# Reading a minibinder's interface with cysteine dioxygenase

The starting design is a 90-residue helical minibinder that lies against an arginine-rich face of its target, cysteine dioxygenase type I from Desulfococcus. Every structure and binding effect here is a computational prediction, with no experimental measurement behind it.

Target sequence: MAYSERSLHDRLMVYCRRWSEEIDGLTEEVTRIAYFQTALPRLLLDRPLVRTLLEEIRAGRPYPDTRKAGFFENEILLYLDARGRYSLRVYFHGGGEYTVIHDHNGWGVSGVPSGSLGVVRYRLVESDIQARDDGRGGRPEYARIEMIDHRIHSAGEVTVTRPLASGIHQTGNPGSDPNMMITVYGRPVRRLYIQEYDPATRQIYRRYPPRILKRRLAAEVLNALR

Starting binder: MISKKELKRLLAEFLAKHLPEMAGEDLNDPIIAAEVLKLILDPDYDEFADEEYREETAKDAKAFAEFMAKHGVPGEAAGNLEYYRKVLES

The binder's loop after helix 1 runs along the target's Val189 to Tyr193, with binder Glu25 hydrogen-bonded to the backbone of Leu192. The binder's helix 2 rests against target Ile212, Arg215 and Arg216. The next binder loop reaches target Lys68, Leu80 and Arg83, and helix 3 offers Asp60 to target Arg190.

Each mutant is built on, and compared with, the best design so far, called the working design. Below, residues numbered 60 or lower belong to the binder, and higher numbers belong to the target.

## Helix 3 and the loop after helix 1

Is the T57I mutant a stronger or weaker binder than the starting design?

Prediction: stronger, so T57I is kept. Thr57 in helix 3 only grazes the target's Arg190, and isoleucine does the same, while binder Tyr45 loses its packing on Leu192. A more hydrophobic neighbour may suit the arginine's aliphatic stem, but the contacts do not explain the gain.

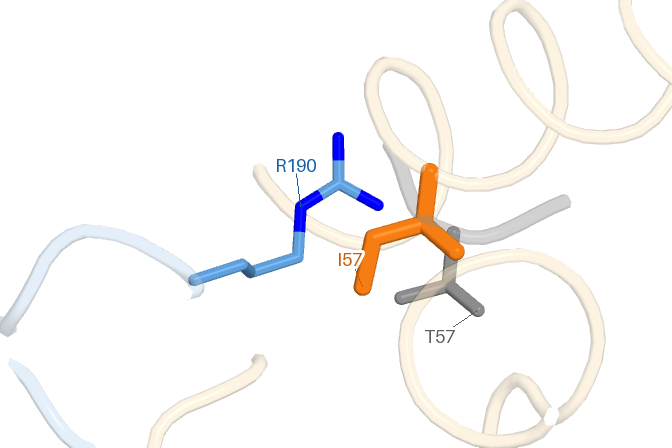
T57I beside target Arg190, with the old side chain in gray, the new one in orange and target residues in blue. Throughout, dashed lines are the polar contacts of just the one model drawn; the text goes by what most predictions agree on, which may be fewer bonds.

Which way does G24I+D29L shift affinity for the target?

Prediction: sharply downward, and both mutations are dropped. In the working design, the backbone of Gly24 hydrogen-bonds to the target's Arg206, and Asp29 forms a salt bridge with Arg216. The mutant cannot be placed reliably. Leucine cannot pair with a charge, and a branched isoleucine may strain the loop, so either could be responsible.

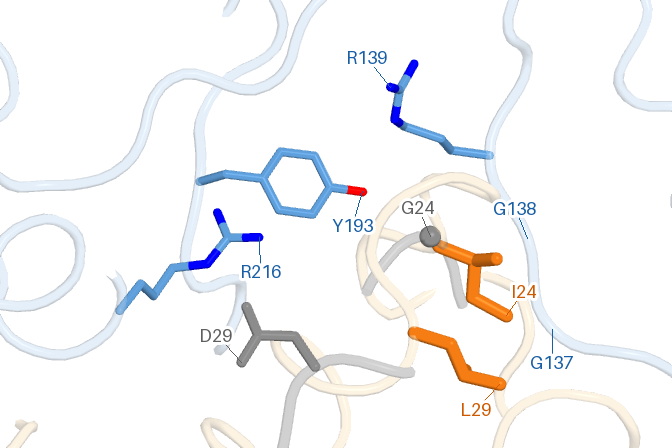
G24I+D29L laid onto the earlier design's pose, near target Arg139, Tyr193 and Arg216.

Is the E25Q+E35D mutant a stronger binder?

Prediction: no, it is weaker and is set aside. Besides its hydrogen bond, Glu25 packs on the target's Leu192 and Tyr193. Glu35 in helix 2 lies against Leu192 and pairs with Arg211 and Arg215. One mutation removes a charge and the other shortens a side chain, and together these modest changes leave the pose uncertain.

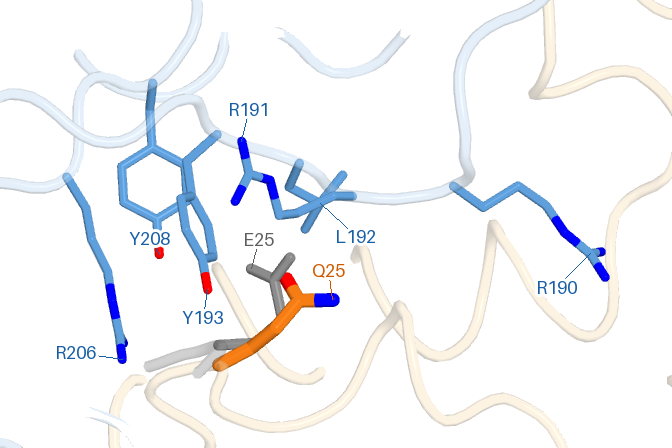
E25Q among target Leu192, Tyr193, Arg206 and Tyr208.

## Helix 2 and its flanking loops

What does I32W+L39F do to binding?

Prediction: binding is reduced, and neither mutation stays. Ile32 sits against the target's Tyr208 and Arg216, and Leu39 against Arg190 and Leu192. With aromatic rings at both helix 2 positions, no dependable pose emerges. The extra bulk may crowd a face that already fits closely.

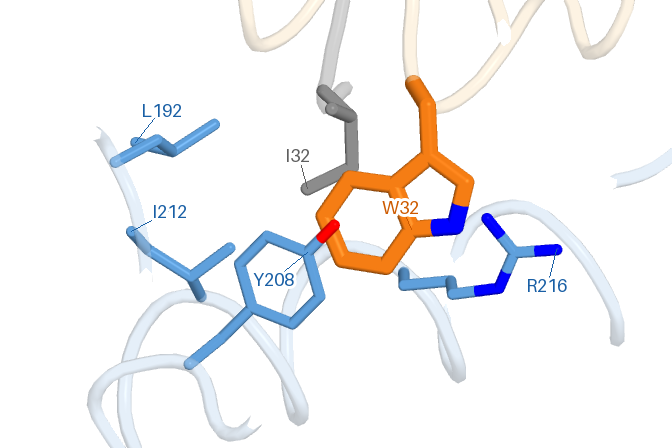
I32W near target Leu192, Tyr208, Ile212 and Arg216.

Is E25Y+F48D stronger or weaker than the working design?

Prediction: much weaker, so it is discarded. Tyrosine replaces the carboxylate that Glu25 presents to the target's Leu192 backbone. Aspartate replaces the Phe48 ring, which nestles against Leu80, Gly84, Arg187 and Pro188. The mutant has no clear binding mode, and with two well-connected residues changed, their shares of the loss are unknown.

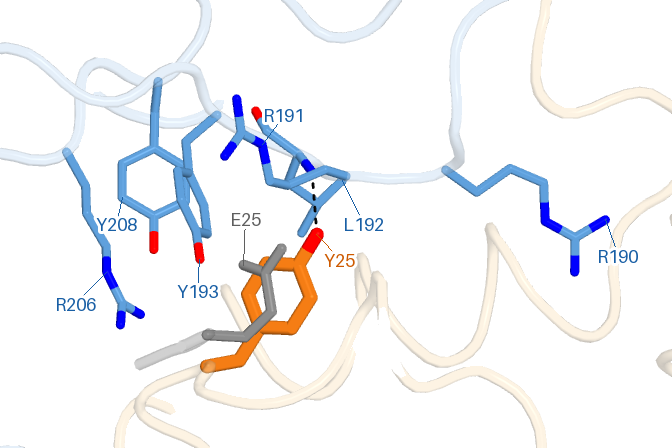
E25Y with target Arg190 to Tyr193, Arg206 and Tyr208.

## Helix 1 and the interface loops

In which direction does A12T move affinity?

Prediction: neither; affinity is likely about unchanged, and Ala12 stays. Neither alanine nor threonine at this helix 1 position makes lasting contact with the target, which fits the neutral result.

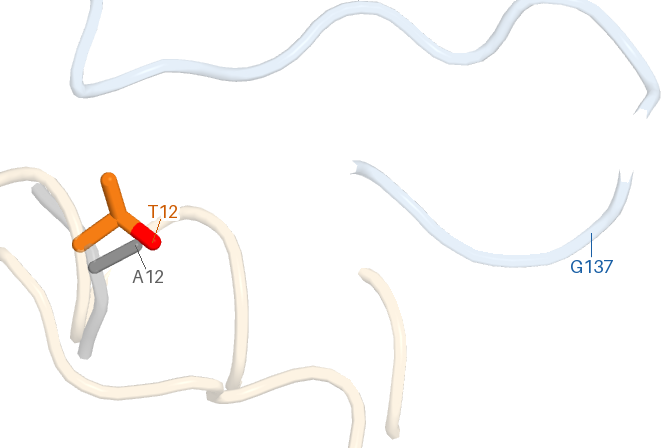
A12T, with target Gly137 drawn.

Does M22A make a stronger binder?

Prediction: yes, and M22A joins the working design. Met22 packs on the target's Arg190, whereas alanine hardly reaches it. Binder Leu19 and Glu21 now lie against that arginine, and Tyr45 regains Leu192, although Asp29 loses packing on Arg216 and Leu39 on Leu192. A smaller side chain may let the neighbouring residues settle around Arg190.

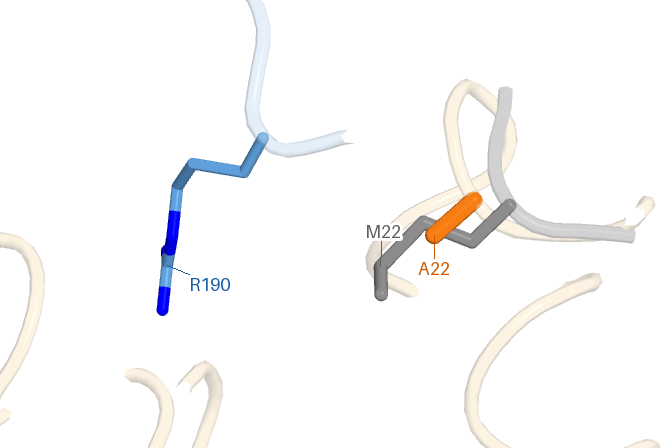
M22A beside target Arg190.

What is the effect of G24Q+Y45E on binding?

Prediction: binding is essentially unaltered, and the pair is not adopted. Gln24 keeps the backbone hydrogen bond to the target's Arg206 but loses one to Tyr193. Tyr45 packs on Lys68 and Leu192 and hydrogen-bonds to Lys68 and Arg211, and glutamate trades all this for a salt bridge with Lys68. Nearby, binder Asp46 pairs with Arg67, while Phe48 slips off Leu80 and Gly84. Gains and losses appear to cancel, and position 24 evidently need not be glycine.

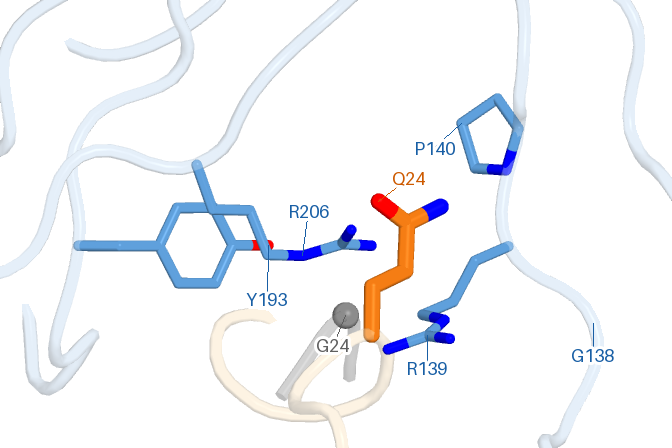
G24Q near target Arg139, Tyr193 and Arg206.

Does E25W+D29N bind more strongly or more weakly than the working design?

Prediction: far more weakly, and the working design stands. Both mutations remove a negative charge: Glu25's beside the target's Leu192 backbone, and Asp29's in the salt bridge with Arg216. No convincing pose remains. Losing two acids plausibly costs a lot on so basic a surface, though tryptophan's bulk could also matter.

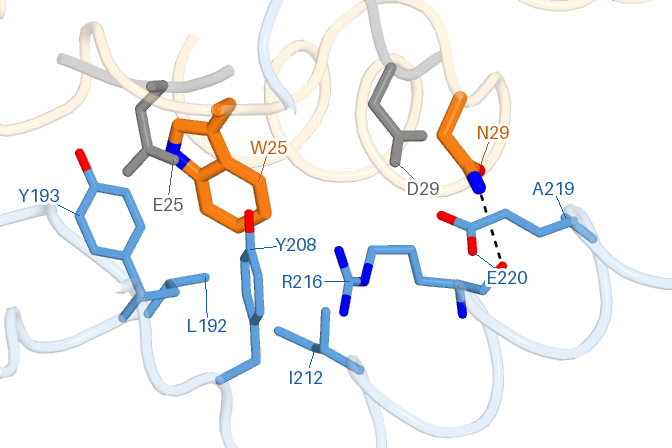
E25W+D29N near target Leu192, Tyr193, Tyr208 and Arg216.

Which way does A49E push affinity?

Prediction: downward, so Ala49 stays. This loop alanine has no consistent target contact, and glutamate only brushes Ala82, finding no charged partner. Elsewhere, binder Leu39 regains Leu192 and Glu21 loses Arg190. These small shifts do not clearly account for the drop.

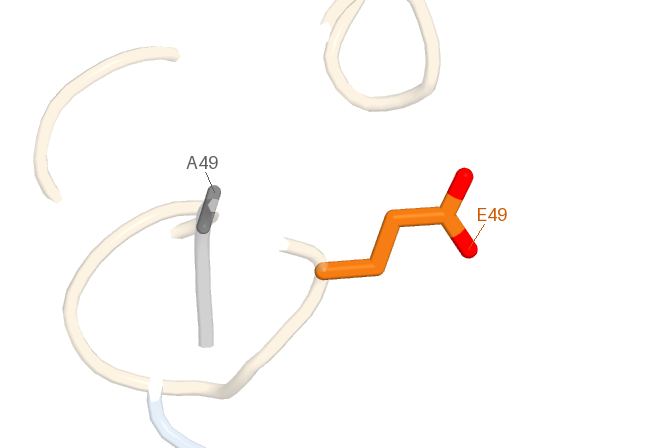
A49E, with no target residue close enough to be drawn.

## Facing the target's Arg190 and Ala82

Is the V36R+D46Y mutant a stronger binder?

Prediction: yes, and both mutations carry forward. Val36 in helix 2 scarcely meets the target's Leu192, but arginine reaches far enough to hydrogen-bond to the backbone of Arg190. Asp46 only skims Lys68 and Arg190, whereas tyrosine packs on Arg190. Binder Ala22, Asp26 and Asp29 also gain contacts, while Glu21, Tyr45 and Glu52 lose some. Either mutation could drive the gain, but the pair shows that this basic surface can accept an added positive charge, here bonded to backbone.

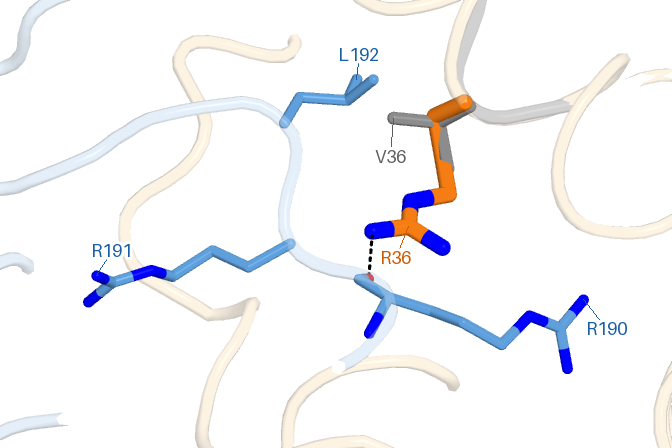
V36R beside target Arg190, Arg191 and Leu192.

How does K5A+A49E affect binding?

Prediction: binding is enhanced, and both are kept. Position 5 in helix 1 stays clear of the target before and after. Ala49 just grazes Arg83, whereas Glu49 packs on Ala82 and makes a backbone-to-backbone hydrogen bond with it. Binder Tyr46 gains Pro188, and Phe48 gains Arg187. A49E alone was unfavorable earlier, so the difference may come from K5A, which removes a positive charge, or from the new background containing Arg36 and Tyr46.

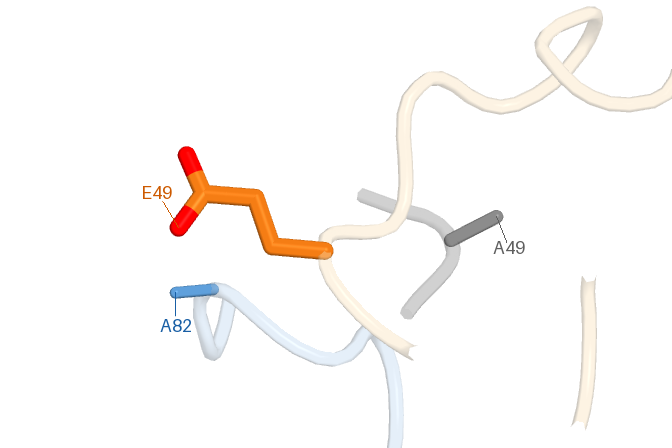
A49E beside target Ala82, with the old binder laid onto the new pose.

## The loop after helix 1 and its neighbours

Is E25V stronger or weaker than the working design?

Prediction: much weaker, so Glu25 stays. Valine has no side-chain group to hydrogen-bond with the target's Leu192 backbone, and less reach toward Tyr193. The pose becomes unreliable. Unlike the earlier paired mutants, this one shows that changing position 25 alone is enough for a large predicted loss.

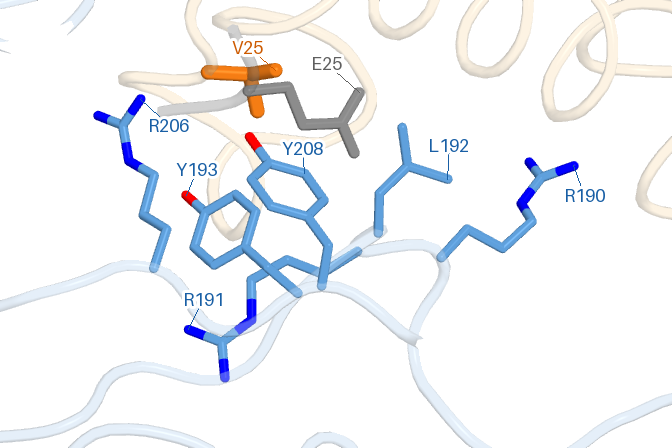
E25V among target Leu192, Tyr193, Arg206 and Tyr208.

In which direction does A23G+Y53F shift affinity?

Prediction: steeply downward, and neither is kept. Ala23 lightly touches the target's Gly137, while glycine makes a backbone hydrogen bond with Arg132. In helix 3, phenylalanine packs on Arg187 just as Tyr53 does. Binder Tyr46 picks up Arg190, but Asp26 loses its salt bridge with Arg206, and Glu49 its packing on Ala82. Glycine may loosen the loop, though the missing tyrosine hydroxyl cannot be ruled out.

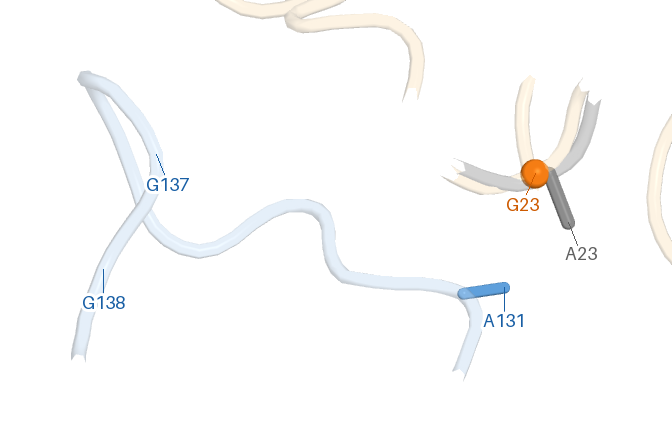
A23G near target Ala131, Gly137 and Gly138.

Does A12V+E21M give a stronger binder?

Prediction: no, a far weaker one, which is dropped. Position 12 still has no stable target contact. Met21 keeps Glu21's packing on the target's Val189 and adds Arg191. Binder Leu39, Glu47 and Glu52 gain contacts too, but Ala22 loses Arg191, and Asp26 loses its hydrogen bond and packing with Tyr208. The lost charge or the disturbed loop may outweigh the additions, and valine could also affect the binder's own packing.

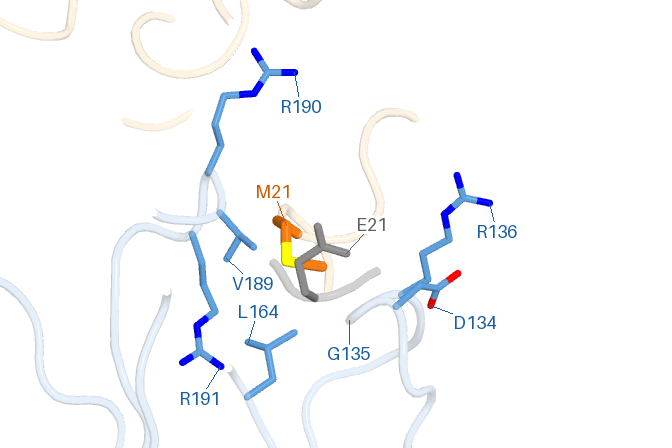
E21M near target Leu164, Val189, Arg190 and Arg191.

What does E25I mean for binding?

Prediction: binding is greatly reduced, and Glu25 is retained. Isoleucine offers more hydrophobic surface than valine, yet again no trustworthy pose appears. Glutamate's packing on the target's Leu192 and Tyr193 seems to depend on an unbranched stem with a charged, hydrogen-bonding tip.

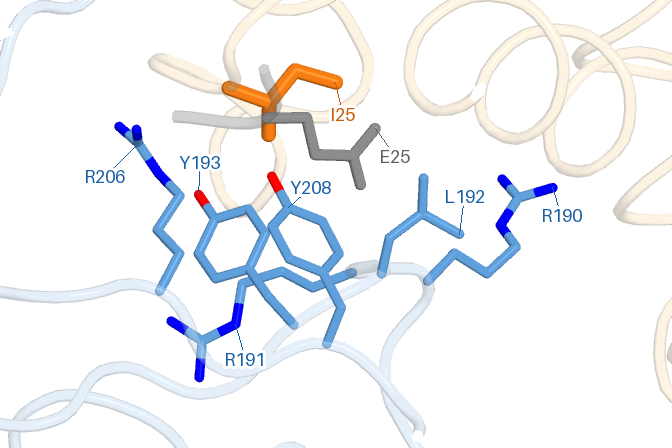
E25I with target Arg190 to Tyr193, Arg206 and Tyr208.

Is E13D+I31T a stronger or weaker binder than the working design?

Prediction: far weaker, so it is set aside. Position 13 in helix 1 stays off the target with either acid. Thr31 in helix 2 still rests on Arg215 and Arg216 as isoleucine does, but the pose shifts. Binder Asp26 loses its salt bridge with Arg206, Leu39 leaves Arg190, and Tyr46 leaves Pro188. Threonine may seat the helix less firmly, or aspartate, a poor helix former, may unsettle helix 1.

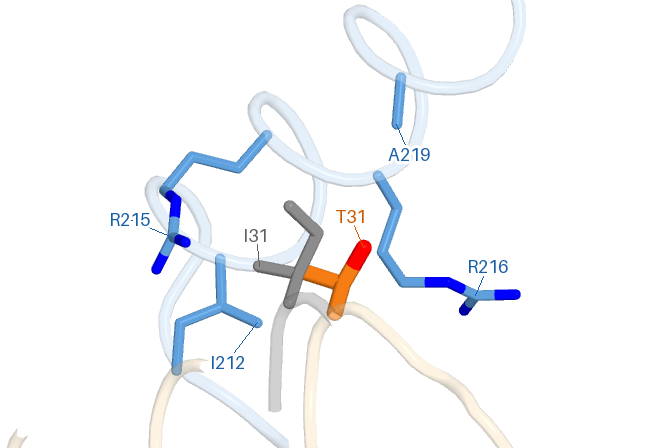
I31T near target Ile212, Arg215, Arg216 and Ala219.

Which way does A22Q move affinity?

Prediction: sharply downward, and Ala22 stays. Alanine now packs on the target's Arg191. Glutamine lies on Arg190 instead, as the original methionine did, and a new backbone hydrogen bond from binder Ala23 to Tyr193 does not compensate. Both longer side chains fare worse than alanine, suggesting that this position suits a small residue.

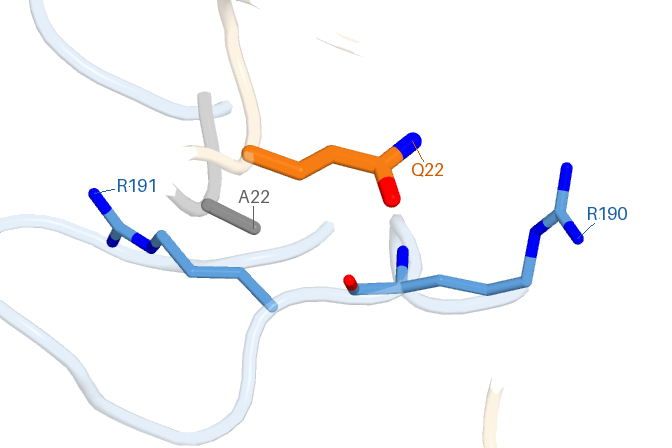
A22Q beside target Arg190 and Arg191.

## The whole interface

The best design overall carries K5A+M22A+V36R+D46Y+A49E+T57I. It has a confidently modelled interface and is predicted to bind far better than the starting design.

Final binder: MISKAELKRLLAEFLAKHLPEAAGEDLNDPIIAAERLKLILDPDYYEFEDEEYREEIAKDAKAFAEFMAKHGVPGEAAGNLEYYRKVLES

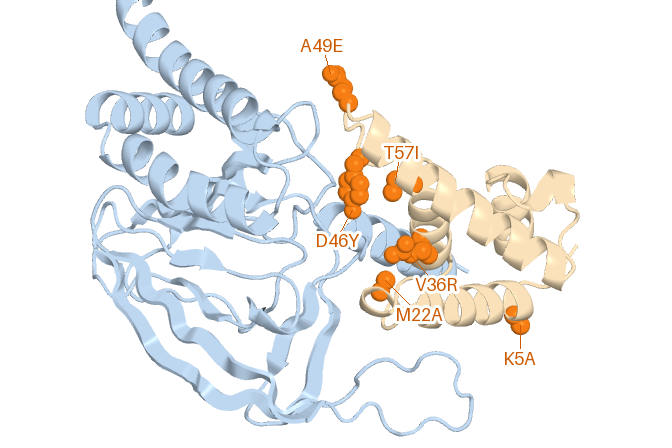
The final complex, with the target in pale blue, the binder in pale orange and the side chains that differ from the start as orange spheres.

## What this target wants

The predictions favor a binder that meets the target's arginines with well-placed acids. Binder Asp26 pairs with target Arg139 and Arg206, Asp29 with Arg216, Glu35 with Arg215, Glu47 with Arg67, Asp50 with Arg83 and Arg187, and Asp60 with Arg190. The clearest preference is for glutamate at position 25, bonded to the target's Leu192 backbone: every mutant that replaces it is predicted to bind worse.

Among these charges, the models favor medium-sized aliphatic side chains at binder positions 31, 32 and 39, and isoleucine at 57 against target Arg190. Position 22 does best small. The binder's Tyr46 and Phe48 lay their rings against target Lys68, Pro188, Leu80 and Arg187, and Arg36 reaches the Arg190 backbone, although these three are only tested in paired mutants.

The predictions argue most directly against hydrophobic replacements for Glu25 and long side chains at 22. Paired mutants also caution against neutralizing Glu21 or Asp29, shortening Glu35, enlarging 32 and 39, making 31 or 48 polar, or putting glycine at 23. Several large predicted losses coincide with Asp26 losing its hold on target Arg206 or Tyr208, so a new contact looks worthwhile only if that loop stays seated.